The target is a bovine (Bos) protein, RNA polymerase II subunit A C-terminal domain phosphatase SSU72 like protein 3, and the sequence used may represent one domain of it.

Target sequence: IPRLERLQECRDHFEVIFTCVESVYDRVVEELWVREQETFQPVHVINVDMADNAEDATLGSLIICELCERLQQAGNLEDSLVQVLLAAERKTGKSFLHTVCFY

The binder is a nanobody (VHH), numbered sequentially along its chain rather than by an antibody scheme.

Starting nanobody: QVQLQESGGGLVQPGGSLRLSCSASGSGFVFLLMGWYRQALGKQRELVANIRRNGKANYIDSVKGRFTISRDNAKNMVYLQMNSLKPEDTAVYFCNAVASSGDTPRNSHMYWGQGTQVTVSS

Predicted starting complex, target first:
């Protein structure tokens, strides 16, 4: 069964989209980039890859929750997002994908 | 390493004009989107205009017809011509870019300049 998931974890911001499979990430990014901008608001698409097993899915979900908390605590998302992602990469050993799109 | 540097801000009377410039540098980077945001005292930072590499520009409604964004891809420069300035245009204007190490946005990040003050007052 394909693992094509899109997760949005930030309660205070609809500007962040989390994906857990790179192919879903690629499709979301491609769709947003070809689309005409309507709101001119940035949206951050972040992929935290999760393998098809319960252990990795649990780890990925915890990582996303922590990322959402860190991003909500930052006073200015646009200034701090890259540093939050770098810190999470160092802590977890995972490599994240991140792209800024507009819709 | 991407660095953005703004210039052209200043004090101007209502109805006046200013031209903002921003130089983007970063070896091996492609600047997919360049633009300007502004932040008035006590307000949230807001988009003003952006422009894609192909020259397609977008503006918020309050500046349409008064502001013109343009870019020079060879020099990685973006410009904002601001005409018919109003007191409500008073803000710090930030150069902004979305850049990646390739022609696709698969792994791209948003970068900011230090900001340049624009003050419109009599």
């Amino acid at each position: 069964i394909p693992r094509l998931e899109r997760l949005q974890e930030c309660r205070d911001h609809f500007e962040v989209i989390f994906t857990c499979v790179e192919s879903v990430y690629d499709r979301v990014v491609e769709e947003l980039w070809v689309r005409e901008q309507e709101t001119f608001q940035p949206v951050h698409v972040i992929n935290v890859d999760m393998a098809d097993n319960a252990e990795d899915a649990t780890l990925g979900s915890l990582i996303i929750c922590e990322l959402c908390e860190r991003l909500q605590q930052a006073g200015n998302l646009e200034d701090s997002l890259v540093q939050v992602l770098l810190a999470a990469e160092r802590k977890t050993g995972k490599s994240f994908l991140h792209t800024v799109c507009f819709y | 390493q991407v660095q953005l540097q703004e210039s052209g801000g200043g004090l101007v009377q209502p109805g006046g004009s200013l031209r903002l410039s921003c130089s983007a540098s970063g070896s091996g980077f492609v600047f997919l989107l360049m633009g300007w945001y502004r932040q008035a005292l006590g307000k949230q930072r807001e988009l003003v205009a952006n422009i894609r590499r192909n020259g397609k520009a977008n503006y918020i409604d309050s500046v349409k017809g008064r502001f013109t964004i343009s870019r020079d891809n060879a020099k990685n420069m973006v410009y904002l011509q601001m005409n018919s300035l109003k007191p409500e245009d008073t803000a710090v204007y930030f150069c902004n870019a979305v850049a990646s190490s390739g022609d696709t946005p698969r792994n791209s990040h948003m970068y900011w300049g230090q900001g340049t003050q624009v003050t419109v007052s009599s």

The site on the target combines helical residues (E22, Y25, D26, V29, L32, W33, E78, L81, V82, L85), strand residues (F40, Q41, P42, L97, H98, T99, V100, F102) and loop residues (D12, R35, Q37). All structures here are models, and the effects on binding are estimates that no experiment has tested. Each mutant is compared with the baseline, the best design up to that point. The starting nanobody has no reliable pose on the target.

We begin in CDR1 with L33P, where the leucine has no contacts we can assign. The change is predicted to be neutral and is not kept. The pose remains uncertain, so we learn little about proline here.

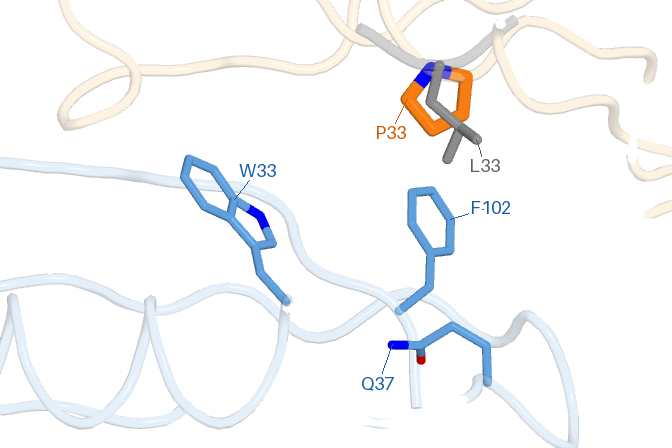
Binder change L33P near target W33, Q37 and F102, with the old side chain gray, the new one orange and target residues blue, as in all close-ups. Throughout, dashed lines are the polar contacts of just the one model drawn; the text goes by what most predictions agree on, which may be fewer bonds.

S108D replaces a CDR3 serine whose partners are likewise unknown. This mutant is a poorer predicted binder. It also lacks a trustworthy pose, so contacts cannot explain the loss.

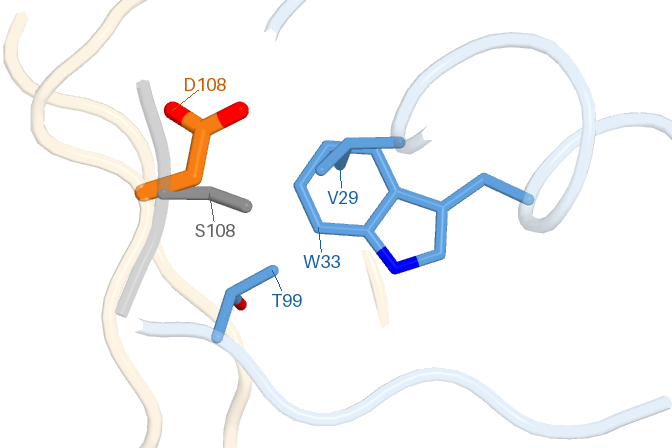
S108D with target V29, W33 and T99, the old binder laid onto the new pose.

P105W puts a large aromatic residue in place of a CDR3 proline with no defined contacts. The score is about the same, and the baseline stands. The added bulk does not settle the nanobody on the target.

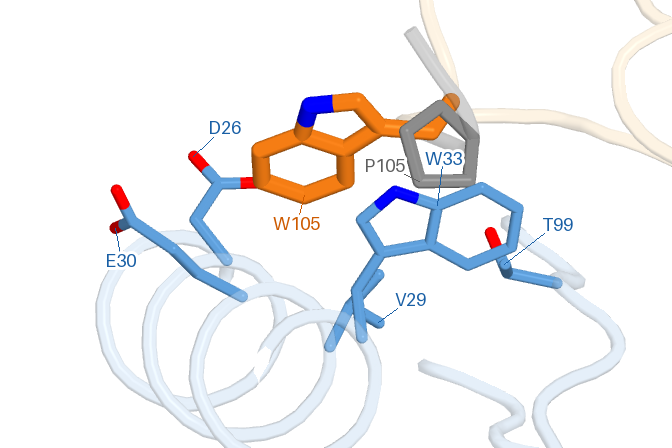
P105W with target D26, V29, E30, W33 and T99.

In CDR2, Y59V shortens a tyrosine that has no established partner. Predicted binding is essentially unchanged, and placement is still unresolved.

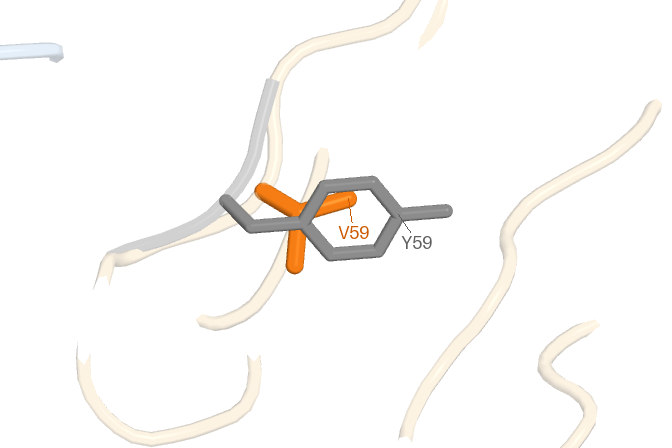
Y59V, with no target residue close enough to draw.

N107V exchanges a CDR3 asparagine, also without assignable contacts, for a hydrophobic residue. The modelled interface improves, and this mutant becomes the baseline. A pose now emerges, with V107 lightly touching target Y25, L97, H98 and T99. Such slight contacts hardly explain the gain. Because β-branched valine favors an extended backbone, it may help the loop lie along the target strand.

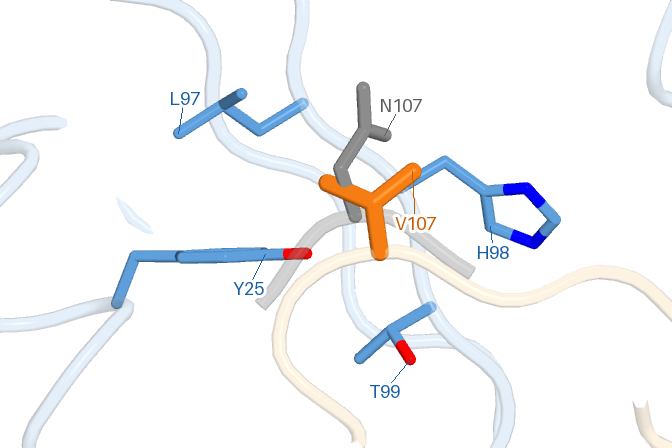
N107V with target Y25, L97, H98 and T99.

N50R alters a CDR2 asparagine that hydrogen-bonds to target Q37. The change is predicted to be deleterious. The pose becomes unreliable again, perhaps because a long, charged side chain cannot stand in for the compact amide.

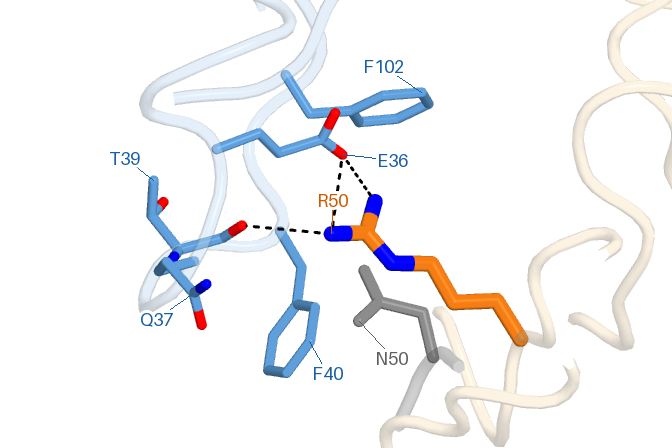
N50R with target E36, Q37, T39, F40 and F102.

R52K swaps one basic residue for another in CDR2, where the arginine only grazes target W33, R35 and Q37. The two designs are about level by the score, so arginine stays. The lysine packs against target W33 and hydrogen-bonds to its backbone, while binder P105 gains contact with target V29. Extra contacts in a model need not add up to better predicted binding.

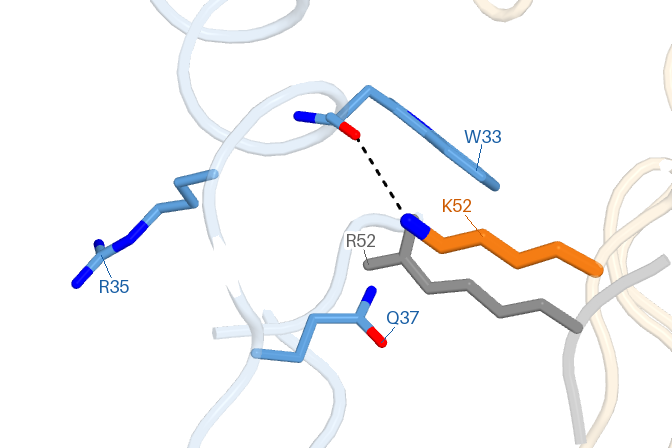
R52K with target W33, R35 and Q37.

L33M returns to CDR1, where the leucine now rests against target F102. The mutant is predicted to bind better and is carried forward with V107. Methionine reaches both target W33 and F102, and its flexible, sulfur-containing chain plausibly fits between the aromatic rings better than branched leucine. Binder R52 also comes to pack against target W33, and binder P105 against target V29.

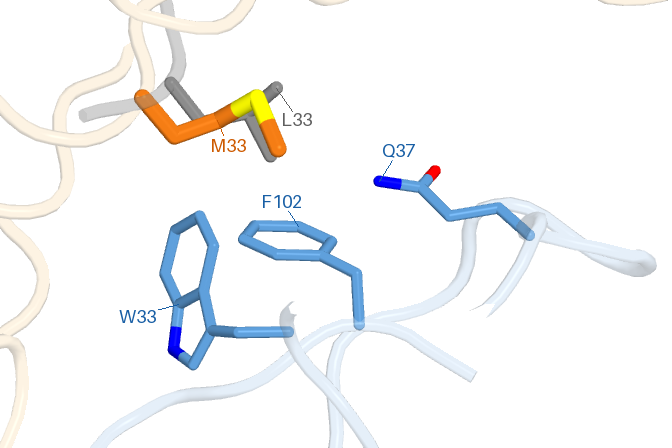
L33M with target W33, Q37 and F102.

S108L replaces a serine that now has several hydrogen bonds to the target strand. Its backbone bonds to the backbone of H98 and to T99, and its side chain to T99 and the backbone of V100. The modelled interface deteriorates sharply. No dependable pose survives: leucine has no hydroxyl and is probably too large for such a close approach.

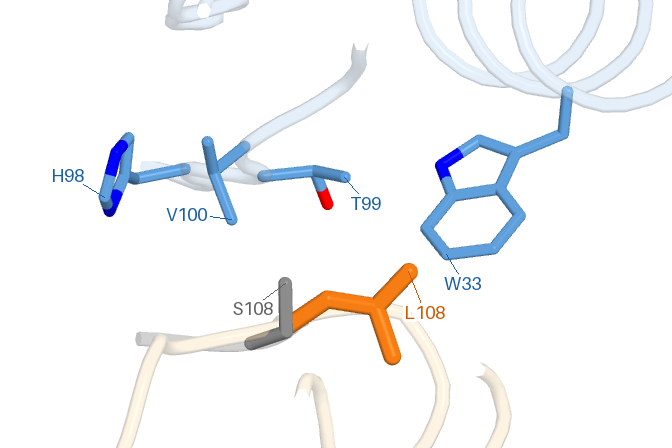
S108L with target W33, H98, T99 and V100.

K56S alters a CDR2 lysine that forms a salt bridge with target E36. The effect is predicted to be neutral, and lysine is retained. Serine makes no consistent target contact, suggesting that the bridge contributes little, as is common for solvent-exposed ion pairs.

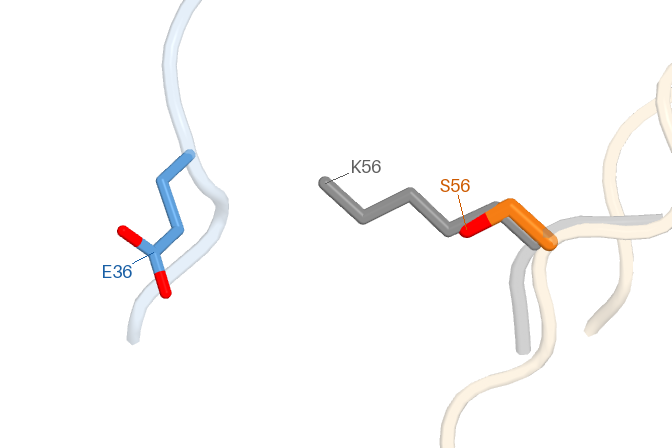
K56S with target E36.

S108H puts a polar ring in place of the serine bonded to target H98, T99 and V100. It is a much poorer predicted binder, and the pose is no longer credible. Aspartate, leucine and histidine differ in chemistry but are all larger than serine, so limited space is a likely common cause.

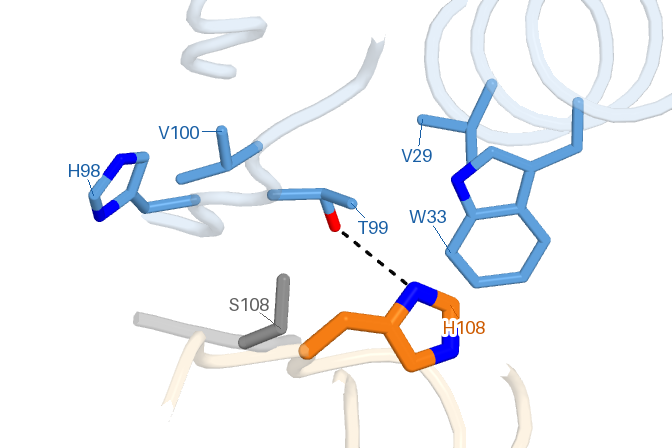
S108H with target V29, W33, H98, T99 and V100.

R106S changes a CDR3 arginine that makes salt bridges with target E22 and D26 and bonds through its backbone to target Y25. The mutant is far inferior by the score. Its placement becomes uncertain, presumably because serine has neither the reach nor the charge to engage the two carboxylates on this helix. Compare binder K56: salt bridges can differ greatly in apparent value.

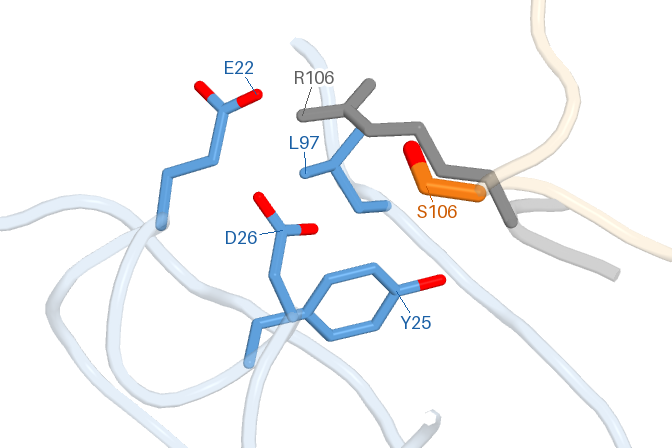
R106S with target E22, Y25, D26 and L97.

N50Y enlarges the asparagine, which in the current baseline just brushes target F40 and F102. Predicted binding is worse. Tyrosine does pack against target F102, but binder P105 loses target V29, so the local gain may come at the expense of fit elsewhere.

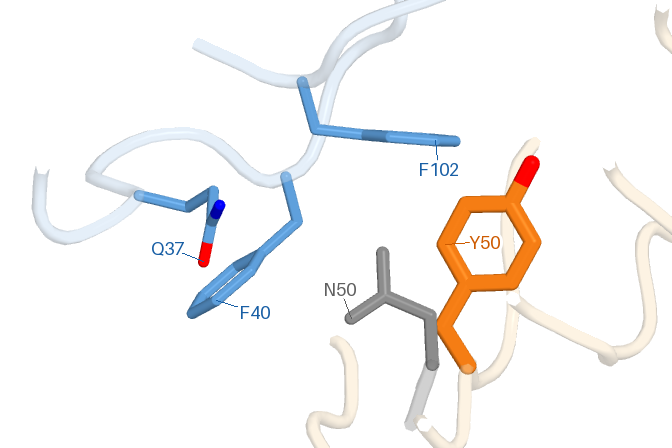
N50Y with target Q37, F40 and F102.

M33S shortens the methionine lying against target W33 and F102. The change is predicted to be strongly deleterious. Serine scarcely reaches F102, the pose shifts, and binder P105 loses its packing with target V29 and W33 and its backbone hydrogen bond to target T99. A substantial nonpolar side chain in CDR1 thus appears to help hold CDR3 in place.

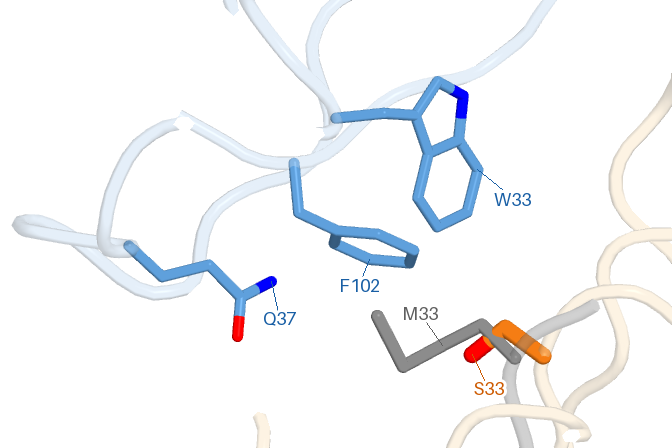
M33S with target W33, Q37 and F102.

V98D introduces a charge at a CDR3 valine that sits against target V100 and F102. This mutant is predicted to bind far worse. It has no convincing pose, consistent with the cost of stripping water from a carboxylate and pressing it against a hydrophobic surface.

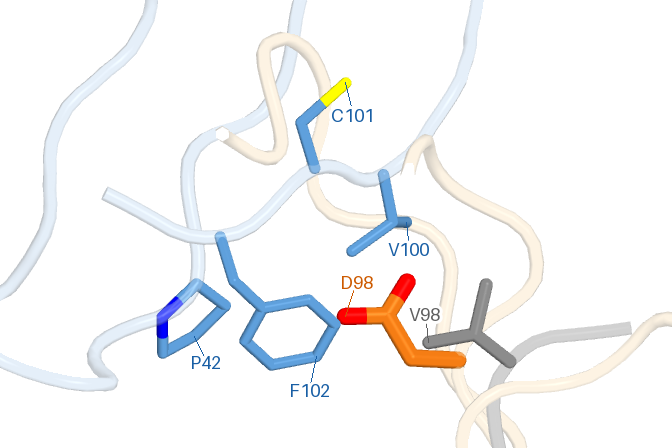
V98D with target P42, V100, C101 and F102, the mutant laid onto the earlier design's pose.

L32E changes a CDR1 leucine in contact with target W33. The modelled interface deteriorates. Glutamate still packs against the tryptophan, and binder S108 and M110 gain packing with target T99 and F102, respectively. However, binder P105 loses its contacts with target V29, W33 and T99. A charge beside the indole may disturb the seating of CDR3.

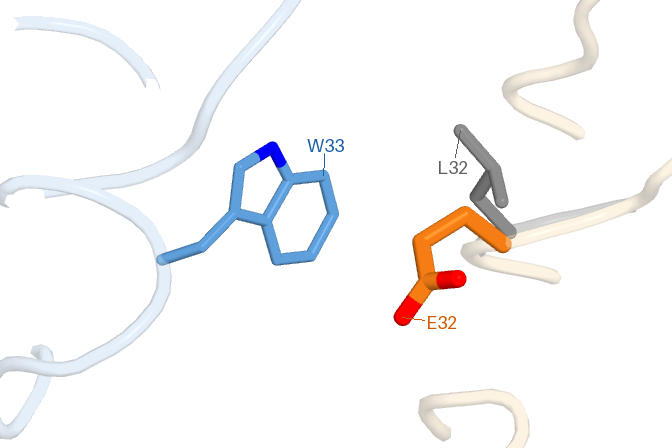
Binder change L32E with target W33.

H109W replaces a CDR3 histidine that hydrogen-bonds to target H98. The mutant is superior by the score and becomes the baseline, keeping V107 and M33. Tryptophan packs against target H98 and the helical residues L81, V82 and L85. Covering this hydrophobic patch with a broad ring probably outweighs the lost hydrogen bond.

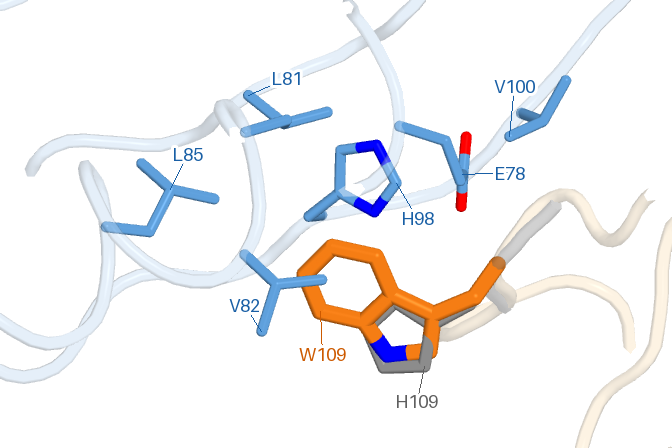
H109W with target E78, L81, V82, L85, H98 and V100.

N50S trims the asparagine that lightly touches target F40 and F102. The result is a poorer predicted binder. Serine keeps no regular contact with the target and may be too short to fill the space.

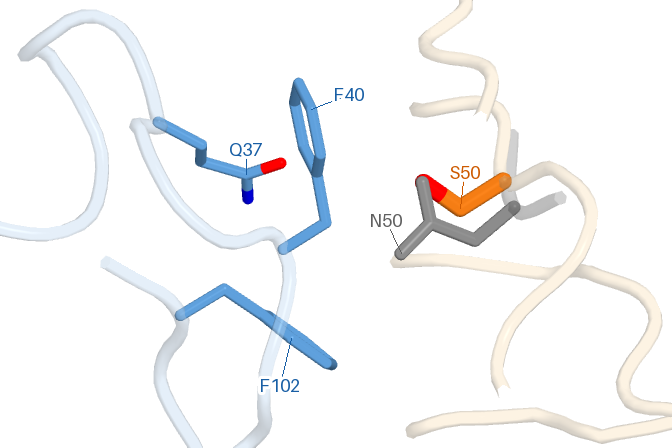
N50S with target Q37, F40 and F102.

N50E places an acidic side chain at the same position beside target F40 and F102. This change is predicted to be deleterious. Glutamate skims both rings and target Q37, and binder R52 gains a hydrogen bond to Q37, but binder M110 loses its packing with target E78. With arginine, tyrosine, serine and glutamate all inferior, the position seems to suit a neutral amide of intermediate size, although its sparse contacts do not fully show why.

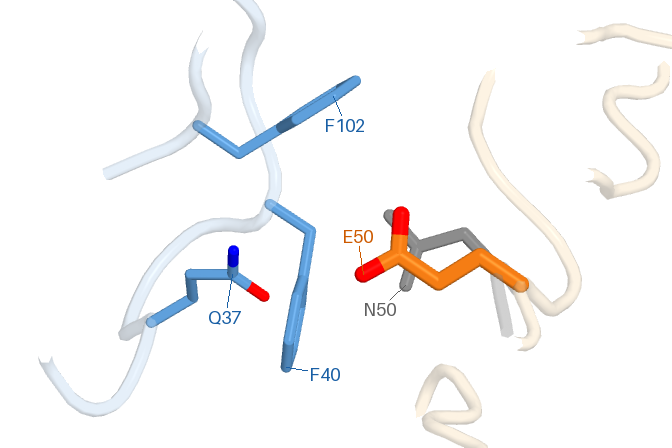
N50E with target Q37, F40 and F102.

The best design overall is L33M+N107V+H109W. It is predicted to bind far better than the starting nanobody, though its modelled interface carries only moderate confidence.

Final nanobody: QVQLQESGGGLVQPGGSLRLSCSASGSGFVFLMMGWYRQALGKQRELVANIRRNGKANYIDSVKGRFTISRDNAKNMVYLQMNSLKPEDTAVYFCNAVASSGDTPRVSWMYWGQGTQVTVSS

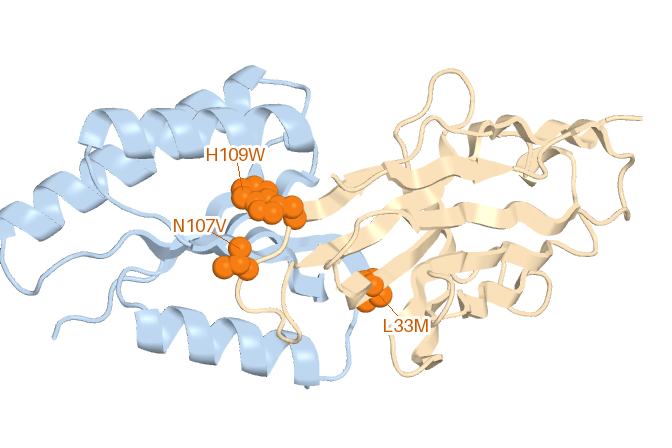
The whole final complex, with the target pale blue, the binder pale orange and the side chains that differ from the start as orange spheres.

For this target, the predictions favor an interface carried mainly by CDR3. Binder position 106 calls for a long, positive side chain to meet target E22 and D26, and position 108 for a small serine that hydrogen-bonds along target H98 to V100. Valine is favored between them at binder 107. A large aromatic at binder 109 covers target L81, V82 and L85, while a nonpolar residue at binder 98 suits target V100 and F102. In CDR1, the models prefer leucine at 32 against target W33, and methionine at 33 spanning target W33 and F102.

Further contacts in the final model join binder P105 to target V29, W33 and T99, and binder R52 to target W33. Binder L47 and N58 meet target F40, binder M110 meets target P42, E78 and V100, and binder W112 also meets E78, but these four binder positions remain untested.

The predictions argue against enlarging binder S108, replacing R106 or M33 with a small polar residue, placing acidic residues at binder 32 or 98, or exchanging binder N50 for any of the residues tried.